# Designing a nanobody against SpoIIID

The target is the sporulation transcriptional regulator SpoIIID from Bacillota.

Target sequence: MQNYIRKRAVRIAQHIIQTTDTVRQTAEVFGISKSTVHKDVSERLPRINKQLAEEVKQVLDKNKAERHLRGGEATRQKYAHYTSSQLQTNSNSFK

Starting nanobody, numbered sequentially along its chain: EVQLVESGGGVVQPGGSLRLSCAASGSLENIIRMAWYRQAPGKQRELVALIFNDDDTKSADSVKGRFTISRVNAKDTVYLQMNSLRPEDTALYYCYMVDAVDRRSRRYWGQGTLVTVSS

The two are predicted to dock like this:
């Protein structure tokens, strides 16, 4: 595994643990695809640091379980976005 | 509410340089990400450069070697040094920061500063 990919996977993991961001939100922050984020934390990270991979998985599983509870929040907080149409940014959009 | 204030935009000739700066108007508790994005007319907003907590950086391929993101550790301030500017760099440039508090995040966007590179 190339060093830059290993470093990226760890940085993505630390970000998700610190912020509880979804895969989509994390992809936006890092300027990469959602599939790259997912592969880094689901396939690559367990080979690098199994405990960190488990912590990230718990965050993402909780986000998935709470998805419909959060569905209106992004619209109210930042209609922003969108990126944009949404915009998003968008980010921003957040949605 | 915290606001991000960008400055340094303007009109410049191709091959010229500009330095953008961005400062937070209020106190942020734990800034974990600072970045610059840009949006050209008719295009989607794109990441230009990102700086990590250890001062390592990532830049879009289109600006590698020409743009450098940096920050001042004691301040909530981020810079973008733009060299060898091209007409395709013309865009509205946005400052972006993520503040992480108690395992939550708040995202802040600046209003944008316009950079025009006239051919």
């Amino acid at each position: 595994m190339q060093n830059y990919i290993r470093k990226r996977a760890v940085r993505i993991a630390q970000h998700i643990i610190q912020t509880t961001d979804t895969v989509r939100q994390t992809a936006e922050v890092f300027g990469i695809s959602k599939s790259t984020v997912h592969k880094d934390v689901s396939e690559r990270l367990p080979r690098i640091n199994k405990q960190l991979a488990e912590e990230v998985k718990q965050v993402l599983d909780k986000n998935k379980a709470e998805r419909h509870l959060r569905g209106g929040e992004a619209t109210r907080q930042k209609y922003a976005h969108y990126t944009s149409s949404q915009l998003q940014t968008n980010s921003n959009s957040f949605k | 509410e915290v606001q991000l204030v960008e400055s340094g935009g303007g009109v410049v000739q191709p091959g010229g340089s500009l330095r953008l700066s961005c400062a937070a108007s209020g106190s942020l508790e734990n800034i974990i990400r600072m970045a610059w994005y840009r949006q050209a007319p008719g295009k989607q907003r794109e990441l230009v450069a990102l700086i990590f907590n250890d001062d390592d950086t990532k830049s879009a391929d289109s600006v590698k070697g020409r743009f450098t993101i940096s920050r001042v550790n004691a301040k909530d301030t981020v810079y973008l040094q733009m060299n060898s500017l091209r007409p395709e760099d013309t865009a509205l440039y946005y400052c972006y920061m993520v503040d992480a508090v108690d395992r939550r995040s708040r995202r802040y966007w600046g209003q944008g500063t316009l950079v025009t590179v006239s051919s």

All structures and changes in binding described here come from computation, not experiment.

## 1. I32N+D54A

I32N+D54A is expected to hurt binding. The binder's Ile32, in CDR1, only grazes the target's His15, Gln18 and Thr19, while Asp54, in CDR2, forms a salt bridge with the target's Arg11. Alanine cannot pair with that charge, a plausible cost, but the variant has no reliable pose to show which substitution matters. The starting design remains the baseline.

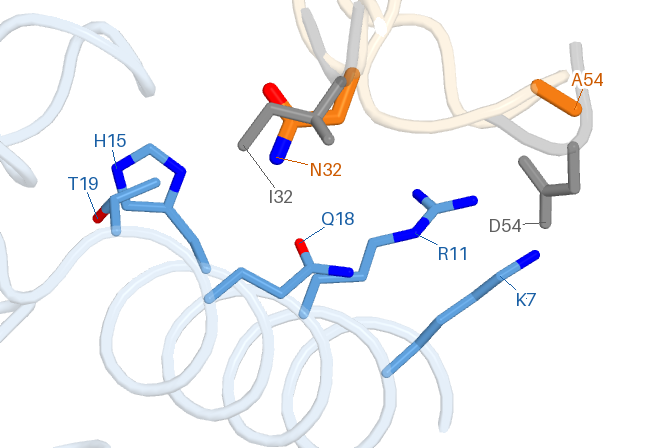
I32N+D54A laid onto the earlier pose near Arg11, His15, Gln18 and Thr19, with old side chains gray, new ones orange and target residues blue. In every panel, a dashed line is a polar contact in that particular model; the text counts only contacts that most of the models share.

## 2. S105A

S105A is expected to help greatly. In CDR3, Ser105 packs against the target's Thr19 and hydrogen-bonds to its Asp21. Alanine keeps the packing and gives up the bond, and the binder's Arg107 stops packing against target Gln25. These losses do not explain the gain, though a small nonpolar group may suit the surface of Thr19 better than a hydroxyl. This variant becomes the baseline.

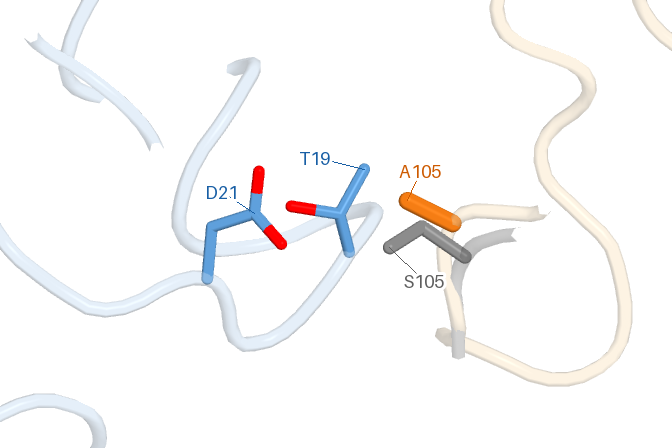
S105A beside the target's Thr19 and Asp21.

## 3. D56E+Y96V

D56E+Y96V is expected to hurt badly. The binder's Asp56 forms salt bridges with Lys7 and Arg11 on a target helix, and in the starting design Tyr96 of CDR3 rests against target Val29. Glutamate keeps the charge but extends its reach, while valine removes an aromatic ring. Either could spoil the fit, and the variant cannot be placed with confidence.

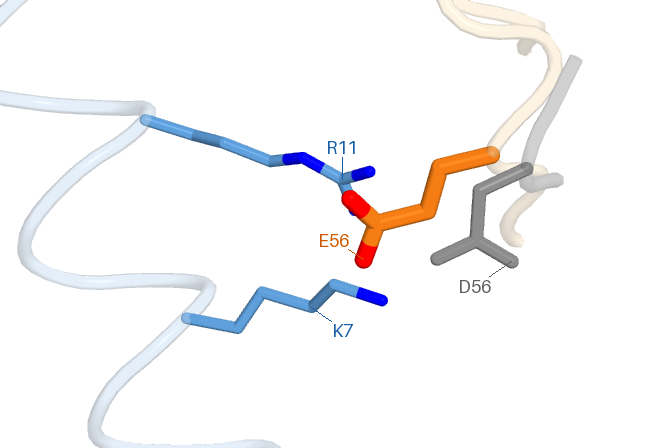
D56E laid onto the earlier pose near the target's Lys7 and Arg11.

## 4. I31M+I32H

With I31M+I32H, the expected effect is to hurt binding severely. Both positions lie in CDR1, where Ile31 has no lasting target contact and Ile32 brushes the target's His15, Gln18 and Thr19. The swaps introduce a flexible chain and a polar ring. The variant's pose is uncertain, and such sparse contacts leave the loss unexplained.

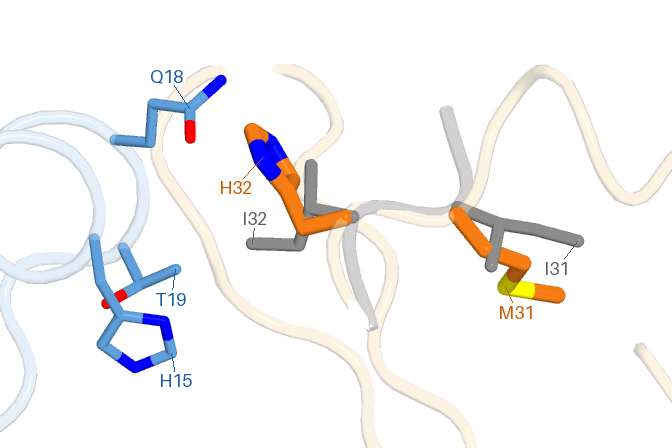
I31M+I32H laid onto the earlier pose near the target's His15, Gln18 and Thr19.

## 5. R33I+R104K

R33I+R104K is expected to help by a wide margin. In CDR1, Arg33 lies against the target's Val29 and Phe30. Isoleucine retains the Phe30 contact, and the binder's Ile32 now packs there too. Lys104 in CDR3, like the arginine before it, only skims target Gln18 and Thr19. The binder loses hydrogen bonds from Tyr37 to the target's Glu28 backbone and from the Arg103 backbone to its Thr20.

Replacing a charge with hydrocarbon beside Phe30 may outweigh those losses, although neither substitution is tested alone. Both enter the baseline.

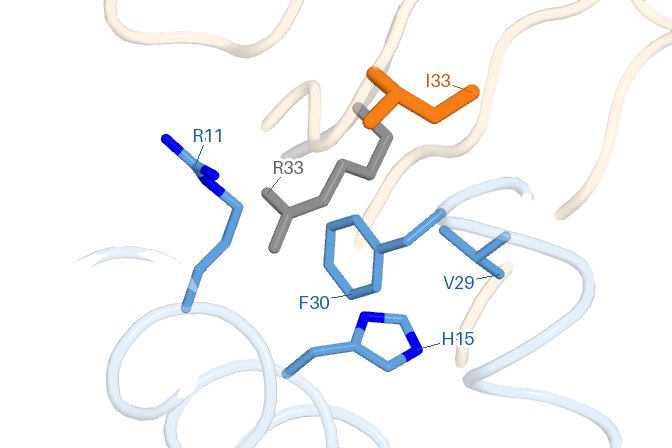
R33I with the target's Arg11, His15, Val29 and Phe30.

## 6. V98Y+K104S

V98Y+K104S is expected to hurt substantially. Val98, in CDR3, packs against the target's Val29, whereas Lys104 sits at the fringe, near target Gln18 and Thr19. A bulky tyrosine might crowd the snug valine pairing, but without a dependable pose, the serine cannot be ruled out.

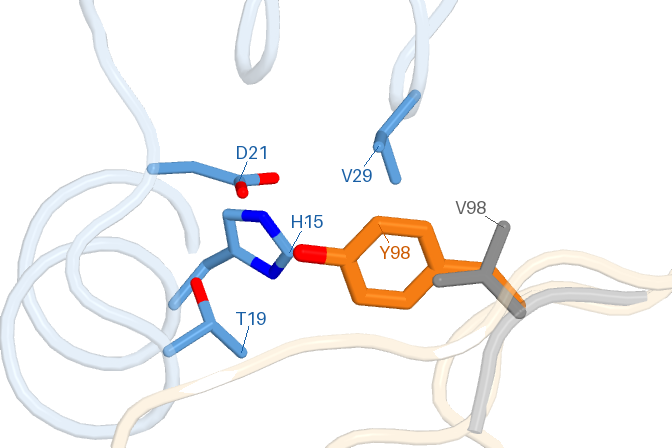
V98Y laid onto the earlier pose near the target's His15, Thr19, Asp21 and Val29.

## 7. Y96R+V98D

Expect Y96R+V98D to hurt binding sharply. In this baseline, the binder's Tyr96 hydrogen-bonds to target Glu28, and Val98 meets target Val29. Arginine could in principle pair with Glu28, but aspartate puts a charge against a nonpolar side chain, which is usually costly. No clear binding arrangement emerges to separate the effects.

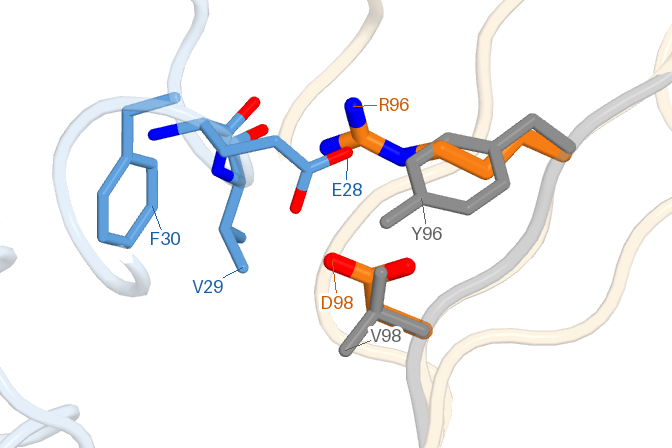
Y96R+V98D laid onto the earlier pose near the target's Glu28, Val29 and Phe30.

## 8. F52L

On its own, F52L is expected to hurt greatly. Phe52, in CDR2, packs against the target's Arg11 and Phe30. Leucine is still hydrophobic, yet the variant has no trustworthy pose. This suggests that the site needs a flat aromatic face, which can lie against both an arginine and another ring.

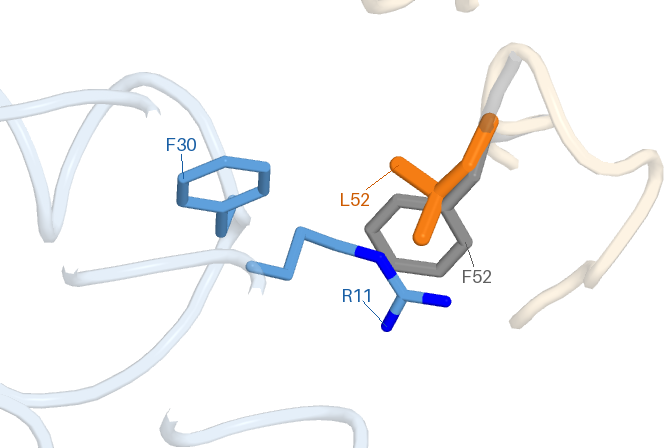
F52L laid onto the earlier pose near the target's Arg11 and Phe30.

## 9. V98I

V98I adds just one carbon and is expected to hurt considerably. Isoleucine still touches the target's Val29, and the hydrogen bonds from the binder's Tyr37 and Arg103 return. However, binder residues Ile32, Ile33 and Leu50 all lose their packing on target Phe30. The extra bulk probably pushes the binder off that ring, and the recovered bonds appear not to compensate.

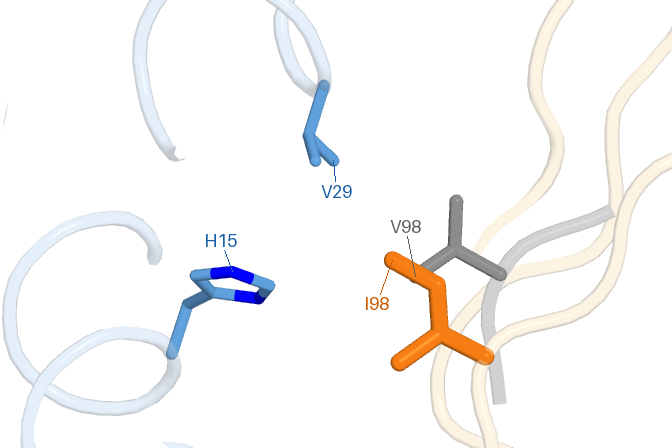
V98I beside the target's His15 and Val29.

## 10. N30D+A105R

N30D+A105R is expected to hurt a great deal. The binder's Asn30, in CDR1, has only a glancing contact with target Gln18, while Ala105 sits against target Thr19. Both become charged, and the variant's placement is unresolved. Arginine may be too long for the space alanine fills, though the aspartate could also contribute.

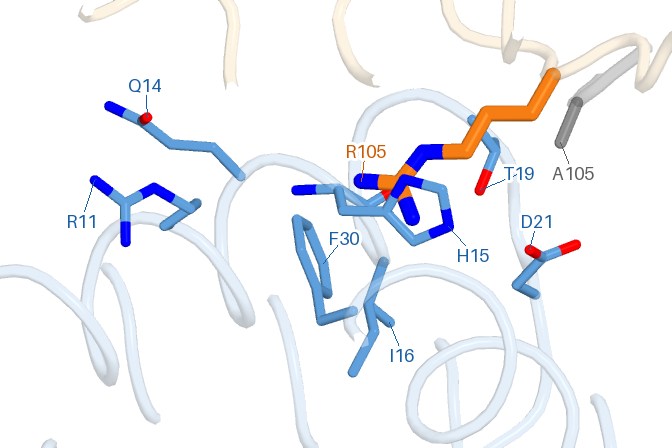
A105R laid onto the earlier pose near the target's His15, Thr19 and Asp21.

## 11. K104R+A105G

The pair K104R+A105G is expected to hurt heavily. Lys104's light touch and Ala105's packing give way to backbone-to-backbone hydrogen bonds, from Arg104 to target Gln18 and from Gly105 to target Thr19. The pose shifts: the framework's Tyr37 bonds to the target backbone at Glu28 and Val29, and Leu47 meets its Gly31.

Meanwhile, the binder's Ile32 and Leu50 leave target Phe30, and Lys58 loses its bond to the Gly31 backbone. As with V98I, new hydrogen bonds seem a poor trade for packing around Phe30.

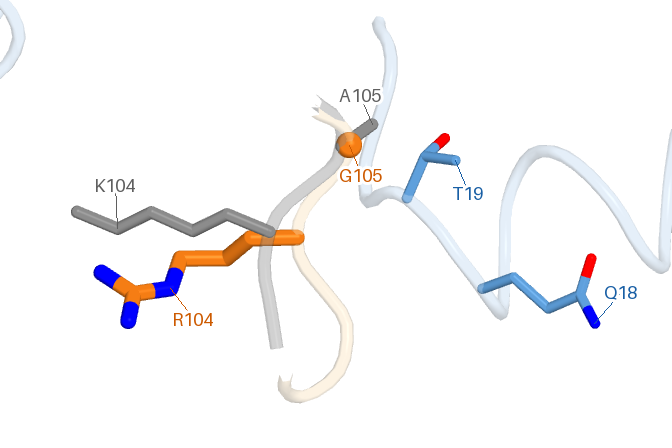
K104R+A105G near the target's Gln18 and Thr19, with the old binder laid onto the new pose.

## 12. D56S+K58R

A large loss is expected from D56S+K58R, which should hurt binding. In CDR2, Asp56 pairs with the target's Lys7 and Arg11, and Lys58 hydrogen-bonds to its backbone at Phe30 and Gly31. Serine removes the complementary charge, and arginine changes the shape of the bond donor. Losing the salt bridges is a likely cause, but the uncertain pose leaves this open.

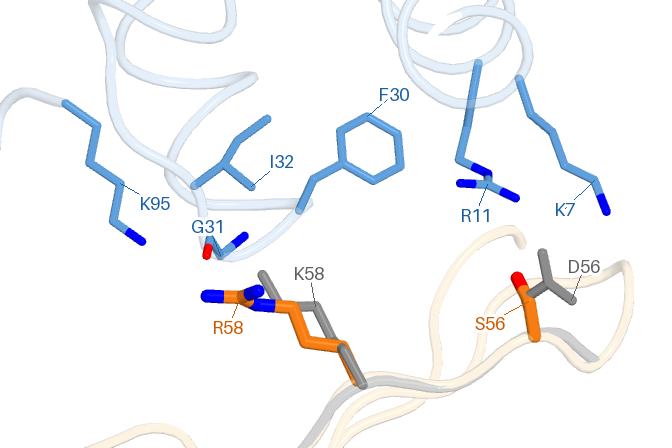
D56S+K58R laid onto the earlier pose near the target's Lys7, Arg11, Phe30 and Gly31.

## 13. L50F

The single substitution L50F is expected to hurt markedly. Leu50, in CDR2, is among the binder side chains gathered around target Phe30. With phenylalanine there, no convincing pose is found. A larger, rigid ring probably overfills this part of the cluster.

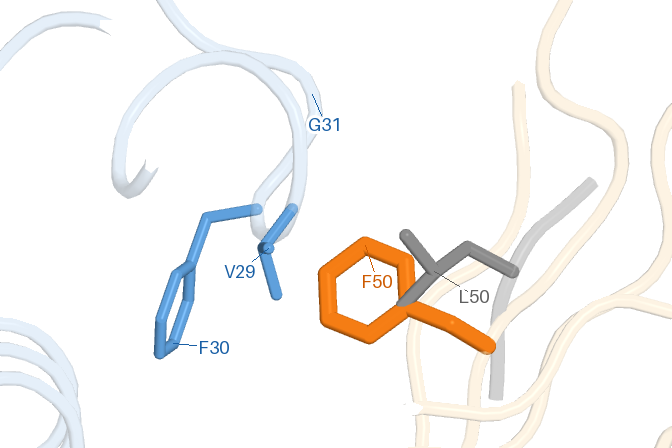
L50F with the target's Val29, Phe30 and Gly31.

## 14. N30Y

N30Y is expected to hurt binding severely. The binder's Asn30 just reaches target Gln18, and the tyrosine variant has no well-defined pose. So faint a contact does not account for the result. The large ring may disturb CDR1 or fit poorly against the target helix.

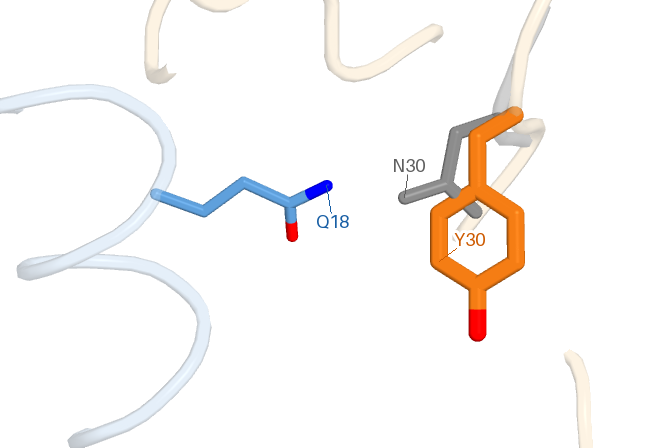
N30Y laid onto the earlier pose near the target's Gln18.

## 15. I32H+F52Y

I32H+F52Y is expected to help. The binder's Ile32 packs on target Phe30, whereas His32 packs against and hydrogen-bonds to target His15 and Gln18. Tyr52 keeps phenylalanine's contacts with Arg11 and Phe30 and adds a hydrogen bond to the Phe30 backbone.

Elsewhere, the binder's Asn30 gains a bond to Gln18, and the Arg103 backbone regains its bond to Thr20. Lys58 and Arg107 lose bonds to the target backbone at Phe30 and Gln25, respectively, and Ala100 stops packing on Gln18.

Both new rings offer polar bonding along with packing, which may explain the gain. Neither earns sole credit: I32H also appeared in variant 4, with another partner and baseline and the opposite outcome. The pair joins the baseline.

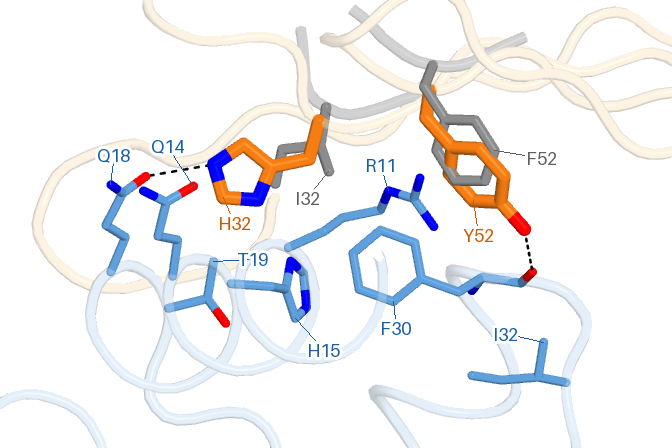
I32H+F52Y with the target's Arg11, His15, Gln18 and Phe30.

## 16. I33T+A105P

I33T+A105P is expected to hurt substantially. The binder's Ile33 now covers target Val29 and Phe30, and Ala105 still meets target Thr19. Threonine brings a hydroxyl to a nonpolar patch, while proline constrains the CDR3 backbone. Either might explain why the variant cannot be positioned reliably.

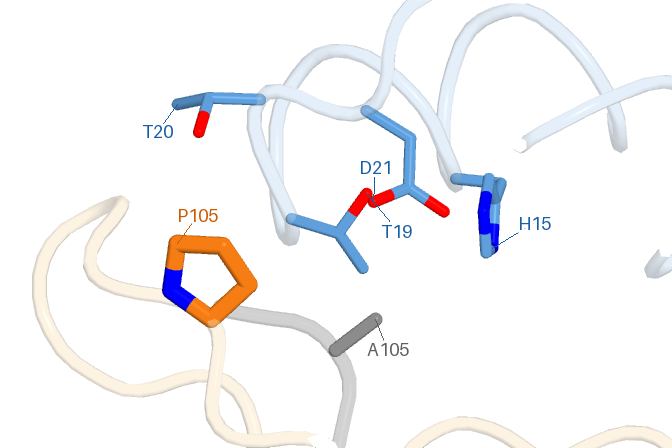
A105P with the target's His15, Thr19, Thr20 and Asp21.

## 17. Y96L+A100L

Y96L+A100L is expected to hurt greatly. In this baseline, Tyr96 has no persistent target contact, and Ala100 only brushes target Gln18 and Thr19. The variant's pose is doubtful, and the contacts offer no explanation. Changing side-chain sizes might reshape CDR3, which holds both positions.

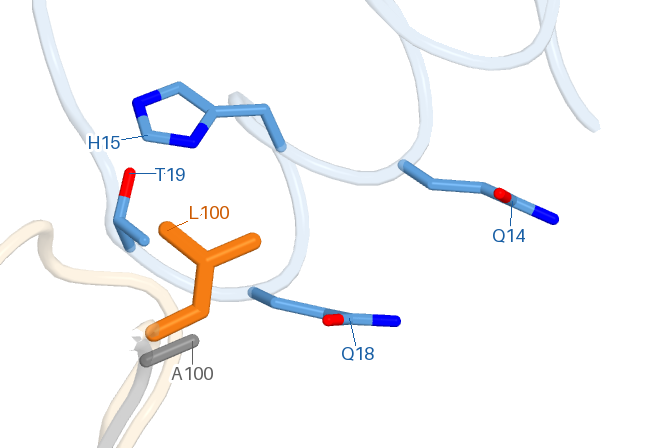
A100L laid onto the earlier pose near the target's Gln14, His15, Gln18 and Thr19.

## What the predictions favor

The best design is variant 15, carrying I32H+R33I+F52Y+R104K+S105A. It has a confidently modelled interface and is predicted to bind far better than the start.

Final sequence: EVQLVESGGGVVQPGGSLRLSCAASGSLENIHIMAWYRQAPGKQRELVALIYNDDDTKSADSVKGRFTISRVNAKDTVYLQMNSLRPEDTALYYCYMVDAVDRKARRYWGQGTLVTVSS

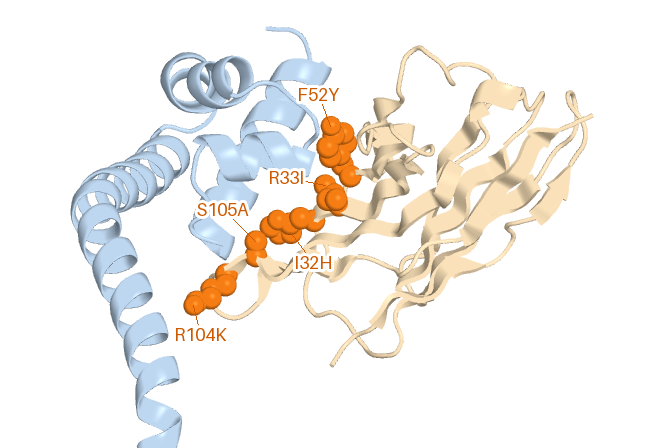
The whole final complex, with the target pale blue, the binder pale orange and side chains that differ from the start as orange spheres.

The predictions favor closely fitted nonpolar side chains around the target's Val29 and Phe30: binder Ile33, Leu50 and Val98, with an aromatic ring at 52 spanning Phe30 and Arg11. Around this core, the binder's Asp54 and Asp56 complement the target's Lys7 and Arg11, and Lys58 bonds to its Gly31 backbone. Polar Asn30 and His32 engage the target helix at His15 and Gln18. In CDR3, small Ala105 fits against target Thr19, Arg103 holds Ile17 and Thr20, and Arg107 pairs with Asp21.

The clearest things to avoid are extra bulk at binder positions 30, 50 and 98, and loss of the ring at 52. Paired substitutions also caution against altering the aspartates or replacing Ala105 with arginine, glycine or proline. Above all, the predictions disfavor gaining hydrogen bonds at the cost of the binder's overall packing around the target's Phe30.